User: The target is a group-specific protein from the Bacillus cereus group: MELYSFLEGEILFDKSGDLKKLKGIAISEFENYRVSSDKVKGISHWLQSSFIKIQSALKANDELKASYIVQTSTWTLLEGIWAINNKPVPPAGSVLKYIKTLSIVPVNFEDYINRLFLGDTKDRIKVAIELIEWVLHK
The starting nanobody, numbered sequentially along its chain, is: QVQLQESGGGLVQAGGSLRLSCAVSGITVSSATMYWYRQAPGKQRELVAIIFESGSINYADSAKGRFTISRDNTKNTVYLQMDNLKPEDTAVYYCNARDLGEEYWGQGTQVTVSS

Predicted starting complex, target first:
């Protein structure tokens, strides 16, 4: 939350130069960010579990359960995409605002994102499965 | 009825090349995630390459730089071009398709790389 908001903020008054110095530090922190190994392992473990549970629900013809697991896994999926890019995840309310800043994404990524959030139930599940697999094997 | 039929395997000298084909019927290759796996004797089946519906591609570390997955939508066929083959690439190679909760396997094609 704080890093993205601070980087976008305009300094309107900075008598001592302290705010300019803090913004410089924030820019450096953003550019040098590296996702931790523990974070990557946690995301991978969660998404592997989600993948298995979604497939099991679909094999049981339980579309409601598959859709529920897709929805509960979507945040972790987005965290995975940001981790692949070695960028800190934005606050939940602004993740779509910054999604175009990502350079390591699947082909037609905007289409995937639109289908994930605006598609019908089967389309949302299909896209989620493909994105999860892309994250797990990148 | 969905069918996946691999072909193009055989015996090849180390450093050589092979192109595997997976002819698909019953589904459209551009509407599924398509995989190549391999299984060497006494080993677990392992992922080699993925081509997603969108055309995005992932490779296992063992395949990077040497293997190329591709598809031809007009022939409904997926390929694995294997270059600079090594004896450790010896395995049965399987084509796999996944669409939602449905998964389909071919019967496999043997690749043997001699030193």
């Amino acid at each position: 939350m704080e890093l993205y908001s601070f980087l976008e903020g305009e300094i309107l008054f900075d008598k001592s130069g302290d705010l300019k110095k803090l913004k410089g530090i924030a820019i450096s922190e953003f550019e040098n960010y590296r996702v931790s190994s523990d974070k990557v392992k946690g995301i991978s473990h969660w998404l592997q579990s989600s993948f298995i549970k979604i497939q099991s629900a679909l094999k049981a013809n339980d579309e409601l359960k598959a859709s529920y697991i897709v929805q509960t896994s979507t945040w972790t999926l987005l965290e995975g995409i940001w981790a692949i890019n070695n960028k800190p995840v934005p606050p939940a309310g602004s993740v779509l605002k910054y999604i175009k800043t990502l350079s390591i994404v699947p082909v037609n990524f905007e289409d995937y994102i639109n289908r994930l959030f605006l598609g019908d139930t089967k389309d949302r599940i299909k896209v989620a499965i493909e994105l999860i697999e892309w994250v797990l094997h990148k | 009825q969905v069918q996946l039929q691999e072909s193009g395997g055989g015996l090849v000298q180390a450093g050589g090349s092979l192109r595997l084909s997976c002819a698909v019927s019953g589904i459209t290759v551009s509407s599924a995630t398509m995989y190549w796996y391999r299984q060497a004797p006494g080993k677990q089946r392992e992922l080699v390459a993925i081509i997603f519906e969108s055309g995005s591609i992932n490779y296992a570390d063992s395949a990077k730089g040497r293997f190329t997955i591709s598809r031809d939508n007009t022939k409904n066929t997926v390929y694995l071009q294997m270059d600079n083959l090594k004896p450790e690439d010896t395995a049965v190679y399987y084509c796999n398709a996944r669409d939602l909760g449905e998964e389909y396997w071919g019967q496999g094609t043997q690749v043997t790389v001699s030193s």
Where does it sit?

Advisor: On a mostly helical surface that includes target Lys126, Glu130, Glu133, Trp134 and His137. CDR1 makes hydrogen bonds there, CDR2 extends to the target's Pro106 to Asn108 loop, and CDR3 lies toward its Phe51 and Gln55. Every structure and binding outcome here is computed, with no measurements behind it.

User: Give me a call on the first trial, F52P with S54V: keep, cut, or indifferent?

Advisor: Cut; predicted binding worsens sharply. In CDR2, Phe52 rests against target Glu130, Glu133 and Trp134, while Ser54 hydrogen-bonds to target Tyr112 and the Val107 backbone. The variant has no reliable pose. Losing the ring, constraining the loop with proline or swapping a hydroxyl for a branched side chain could each contribute.

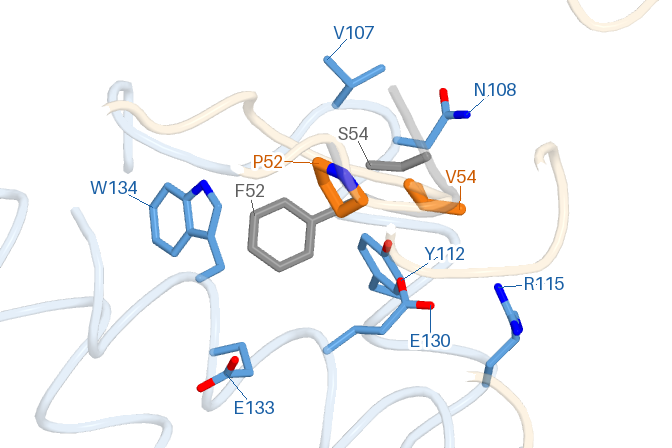
F52P and S54V overlaid on the earlier pose near target Tyr112 and Trp134, with old side chains gray, new ones orange and target residues blue. In every panel, a dashed line is a polar contact in that particular model; only those that persist from model to model count as bonds in the text.

User: Explain how E53S with G101A changes binding.

Advisor: It boosts predicted binding, and this becomes the running best. CDR2's Glu53 forms a salt bridge with target Arg115 but sits near the like-charged Glu130. Serine gives up the bridge and hydrogen-bonds to that glutamate, probably relieving repulsion. In CDR3, Ala101 packs against target Leu58 and Lys59, which glycine only grazes, and Arg98 gains a hydrogen bond to target Gln55. Either replacement may drive the gain.

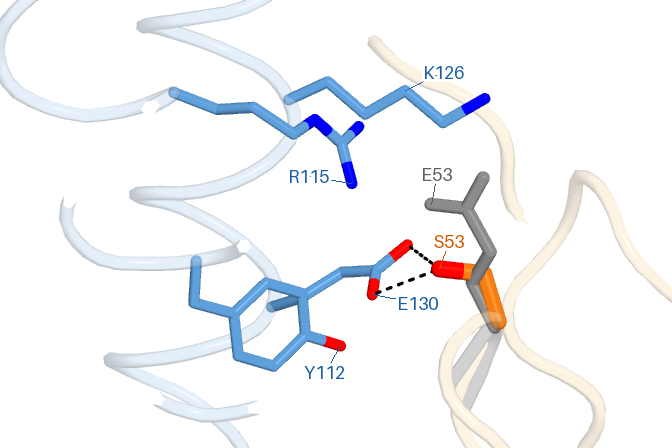
E53S beside target Arg115 and Glu130.

User: Would the S31K, S56L variant bind weaker than the running best, or stronger?

Advisor: Much weaker, by prediction. CDR1's position 31 keeps its backbone hydrogen bond to target Lys126, though lysine brings a like charge nearby. In CDR2, Leu56 touches target Pro106 and Trp134 but loses serine's bond to the Val107 backbone. Binder Ser54 loses that bond too, and Arg98 leaves target Phe51 and Gln55. Leucine's bulk may be shifting the binder.

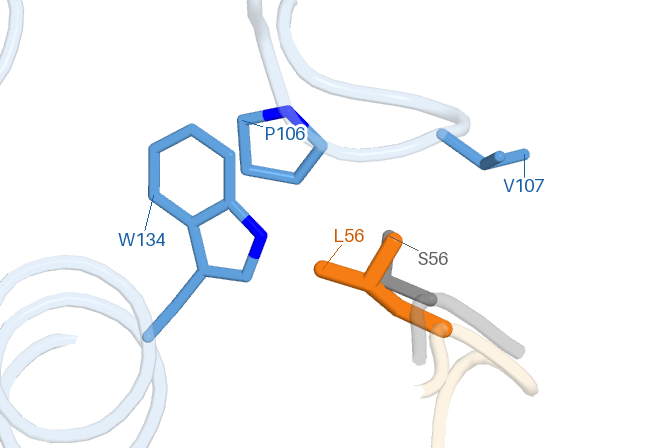
S56L among target Pro106, Val107 and Trp134.

User: Keep, cut, or indifferent on S54V with Y59D?

Advisor: Cut; modelled binding falls steeply, and no dependable pose emerges. Valine again removes Ser54's hydroxyl beside target Val107 and Tyr112. CDR2's Tyr59 only brushes target His137, though it may support the nanobody's own structure. Suspicion falls on Val54, but it has a partner in both trials.

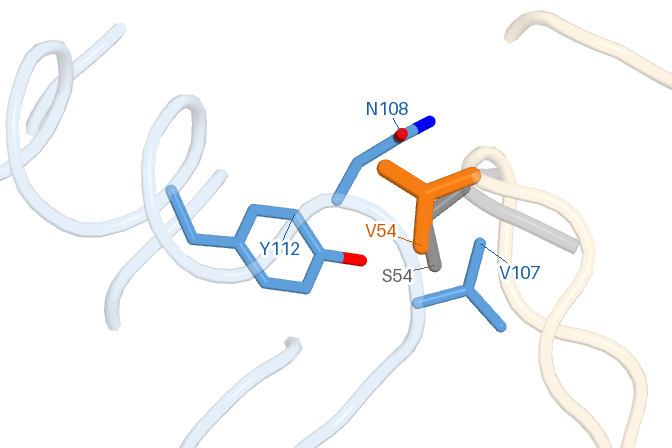
S54V overlaid on the earlier pose near target Val107, Asn108 and Tyr112.

User: How does F52R with S56A change binding?

Advisor: It severely erodes predicted binding, leaving the pose uncertain. Arginine puts a flexible, charged chain where Phe52's ring covers target Glu130, Glu133 and Trp134. Alanine removes Ser56's hydroxyl beside the target's Val107 backbone. This trial cannot separate the effects.

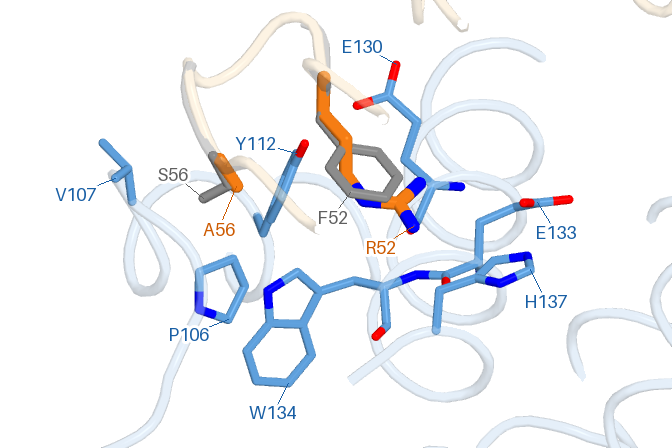
F52R and S56A overlaid on the earlier pose near target Pro106, Glu133 and Trp134.

User: Would S56K with L100V bind weaker or stronger?

Advisor: Far weaker, most likely, with no trustworthy pose predicted. Lysine may be too long for Ser56's place against target Pro106 and Val107. In CDR3, the shorter valine may not reach the surface that Leu100 covers on target Leu58, Lys122, Ile125 and Lys126.

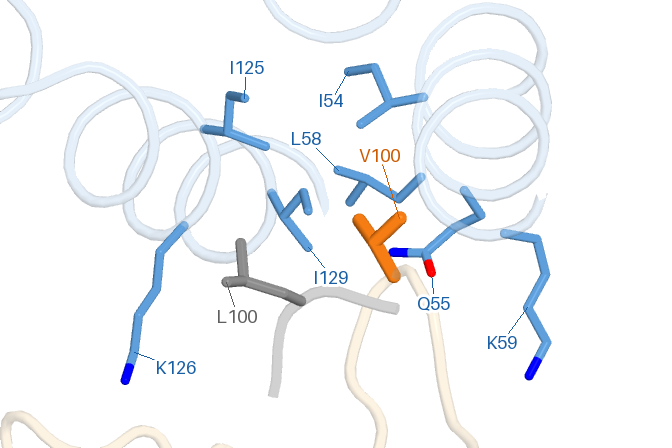
L100V overlaid on the earlier pose near target Leu58, Ile125 and Lys126.

User: What's your call on S31N with D99N?

Advisor: Indifferent; predicted binding is flat, so the running best stands. Asn31 retains the backbone bond to target Lys126, while CDR3's Asp99 trades its salt bridge with that lysine for asparagine's hydrogen bond. Binder Arg98 leaves target Phe51 and pairs with Glu133, and binder Thr33 loses its bond to target Glu130. These changes may offset each other.

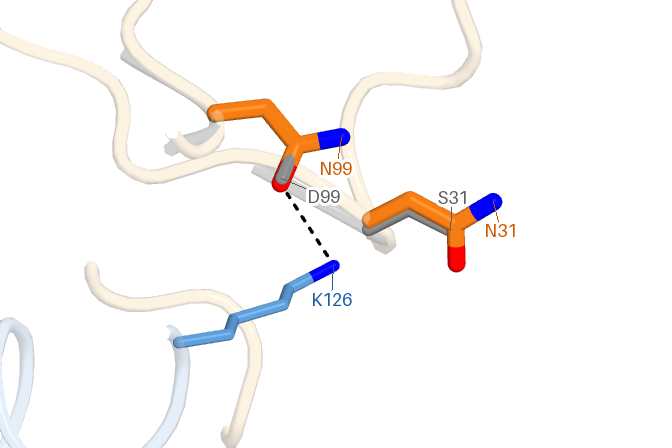
S31N and D99N beside target Lys126.

User: What does I50V with S53R do to binding?

Advisor: It erodes modelled binding badly, and no convincing pose remains. Valine shortens CDR2's Ile50, which leans on target His137. Arginine replaces Ser53, the hydrogen-bond partner of target Glu130. Although opposite charges attract, it may be too bulky there, or repelled by target Arg115 and Lys126.

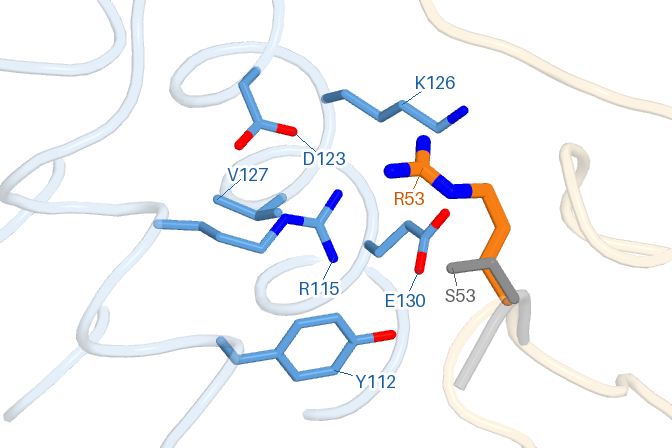
S53R overlaid on the earlier pose near target Arg115, Lys126 and Glu130.

User: Is S56A with E103Y weaker than the running best, or stronger?

Advisor: Stronger, the predictions say, and both are carried forward. CDR3's Glu103 has no steady contact, whereas tyrosine lies against target Gln55 and hydrogen-bonds to it. Ala56 stays on target Pro106 but gives up the Val107 bond. Nearby, binder Ser54 exchanges its own Val107 bond for one to target Asn108, and binder Ile50 gains packing on target Glu133. Tyrosine plausibly helps, though neither replacement is isolated. Ala56's success here points to Arg52 as the earlier problem.

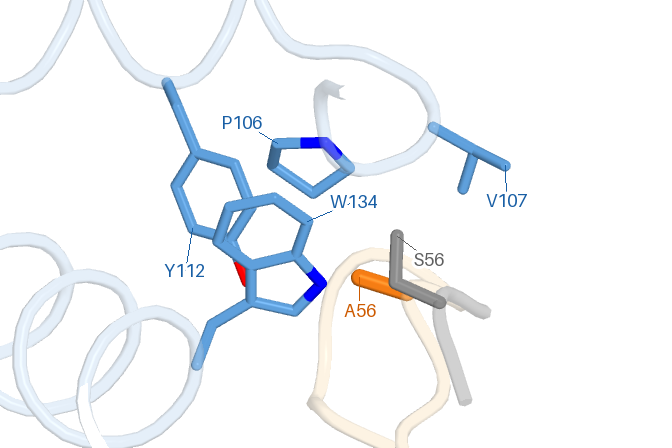
S56A near target Pro106, Val107 and Trp134.

User: Keep, cut, or indifferent on S31D with S54G?

Advisor: Indifferent; computed binding holds level, and neither is adopted. Asp31 keeps the backbone bond to target Lys126 without adding a salt bridge. Gly54 loses serine's side-chain contacts with target Tyr112, but its backbone bonds to target Asn108, Tyr112 and Glu130, which may compensate.

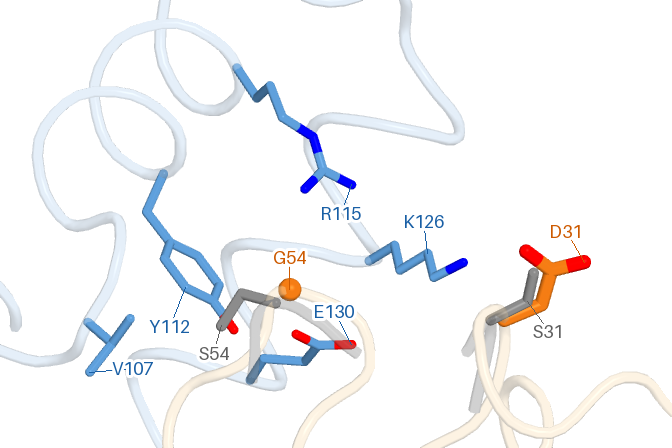
S31D and S54G near target Tyr112, Lys126 and Glu130.

User: How does Y35Q with A56G change binding?

Advisor: It greatly weakens predicted binding. CDR1's Tyr35 both packs against and hydrogen-bonds to target Glu133, which glutamine scarcely reaches. Gly56 loses alanine's contact with target Pro106 and may loosen the loop. Binder Leu100 gains contacts with target Gln55 and Leu58, apparently too little to compensate.

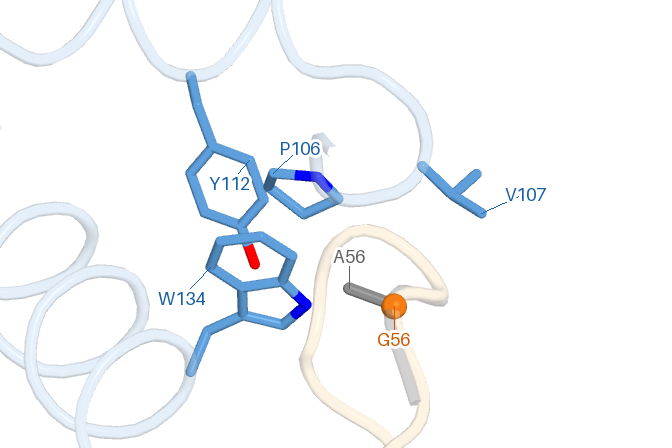
A56G near target Pro106 and Val107.

User: Would S54G with I57L bind weaker or stronger?

Advisor: Probably neither; the predictions are roughly equal, so the running best stays. Gly54 again substitutes backbone bonds for serine's contacts. CDR2's Ile57 hardly touches target Trp134, and Leu57 bonds to it through the binder's backbone. Meanwhile, binder Leu100 slips off target Lys126.

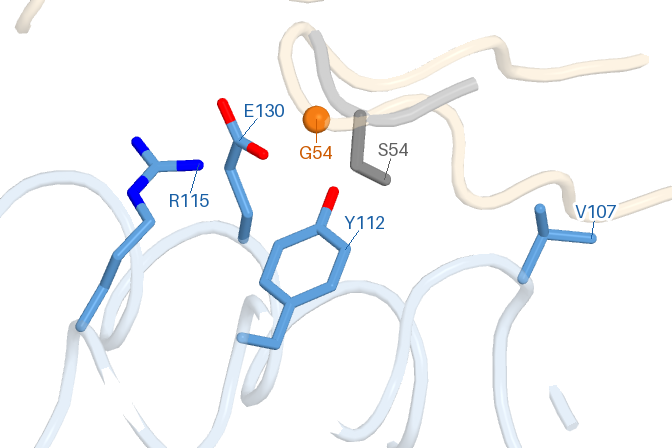
S54G near target Val107, Tyr112 and Glu130.

User: Give me a call on F52R with I57A.

Advisor: Cut; predicted binding drops a long way. Arg52 touches the same target residues as phenylalanine and even adds a salt bridge with Glu133, while position 57 remains marginal. Binder Ala101 and Tyr103 lose their packing on target Gln55. The local contacts don't explain the drop, but both Arg52 variants fare badly, suggesting that the rigid ring matters.

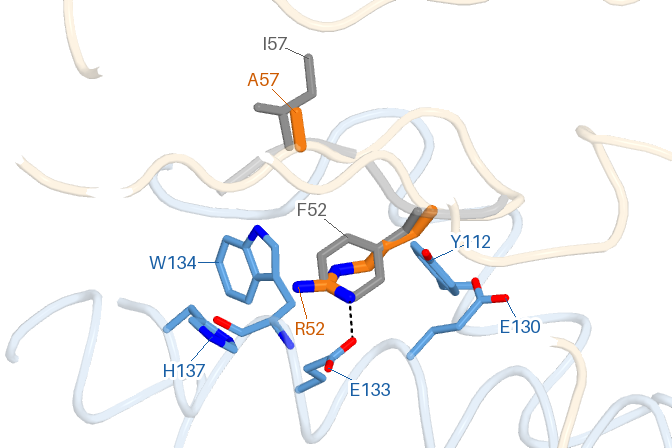
F52R and I57A near target Glu130, Glu133 and Trp134.

User: What does S54A with G55N do to binding?

Advisor: It leaves predicted binding as is, and the running best is unchanged. Ala54 loses the hydrogen bond to target Tyr112 but keeps the packing there and the backbone bond to Asn108. CDR2's Asn55, like glycine, only skims the target loop. Small size seems to matter more at 54 than the hydroxyl.

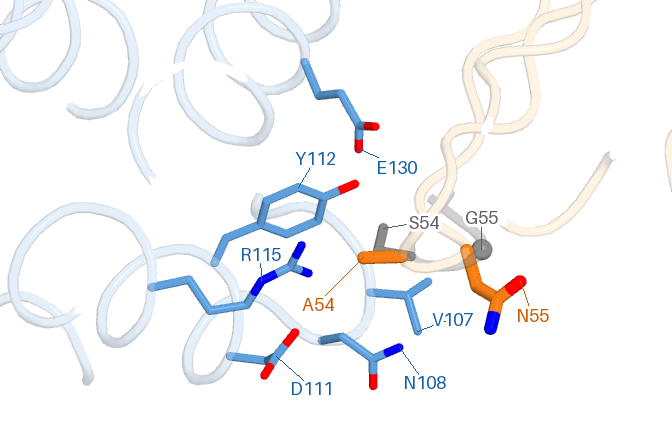
S54A and G55N near target Val107, Asn108 and Tyr112.

User: Would I50L with R98Y bind weaker or stronger?

Advisor: Much weaker, in the model. Leucine, branched differently from Ile50, largely loses contact with target Glu133 and His137. In the running best, Arg98 forms a salt bridge with target Glu133; tyrosine instead rests on target Gln55 and Ile129. Both replacements pull away from that glutamate, which may explain the decline.

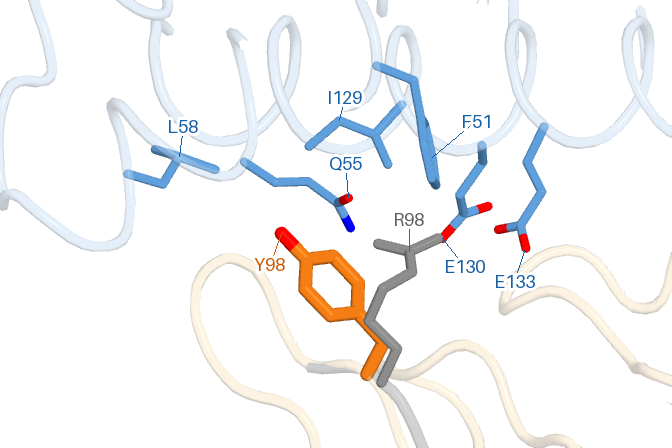
R98Y near target Gln55, Ile129 and Glu133.

User: Keep, cut, or indifferent on S53P with I57F?

Advisor: Cut; predicted binding worsens greatly. Ser53 hydrogen-bonds to target Glu130 through both backbone and side chain. Proline has neither an amide hydrogen nor a hydroxyl, so it merely rests there. Phe57 stays at the fringe of target Trp134, making proline the likelier cause.

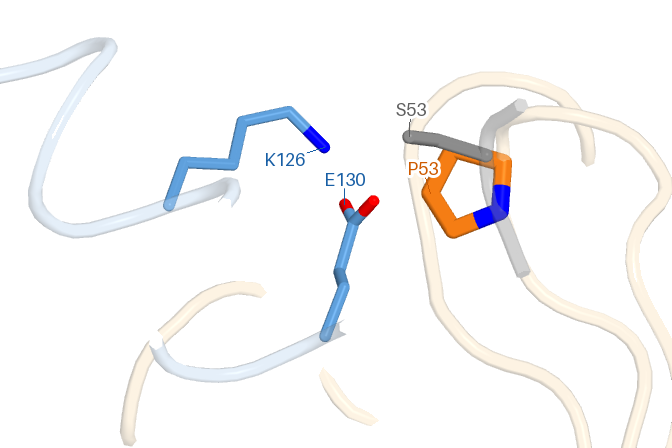
S53P beside target Lys126 and Glu130.

User: Which design comes out best overall?

Advisor: The one carrying E53S, S56A, G101A and E103Y, predicted to bind far better than the start, with a confidently modelled interface: QVQLQESGGGLVQAGGSLRLSCAVSGITVSSATMYWYRQAPGKQRELVAIIFSSGAINYADSAKGRFTISRDNTKNTVYLQMDNLKPEDTAVYYCNARDLAEYYWGQGTQVTVSS

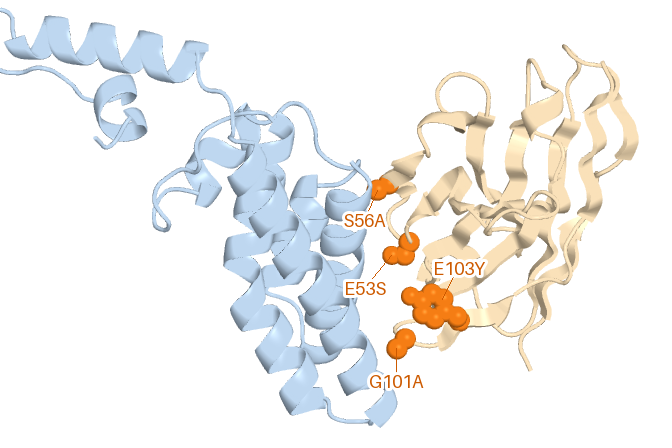
The final complex, with the target pale blue, the binder pale orange and side chains that differ from the start as orange spheres.

User: So what does this target want from a binder?

Advisor: The predictions favor close coverage of the target helix running from Glu130 to His137. On the binder, that means an aromatic ring at 52, isoleucine at 50, tyrosine at 35 and arginine at 98 facing target Glu133, and a small hydrogen-bond donor at 53 facing target Glu130.

They also favor small residues beside the target loop: serine, glycine or alanine at binder 54, and alanine or serine at 56. In CDR3, Leu100 against target Lys126, Ala101 against target Leu58 and Lys59, and Tyr103 against target Gln55 complete the interface. Binder position 31 bonds through its backbone and accepts serine, asparagine or aspartate.

The predictions argue against proline or arginine at 52 or 53, valine at 54, long side chains or glycine at 56, and replacing Tyr35, Ile50 or Arg98. Since every trial pairs its replacements, these preferences for individual positions remain inferences.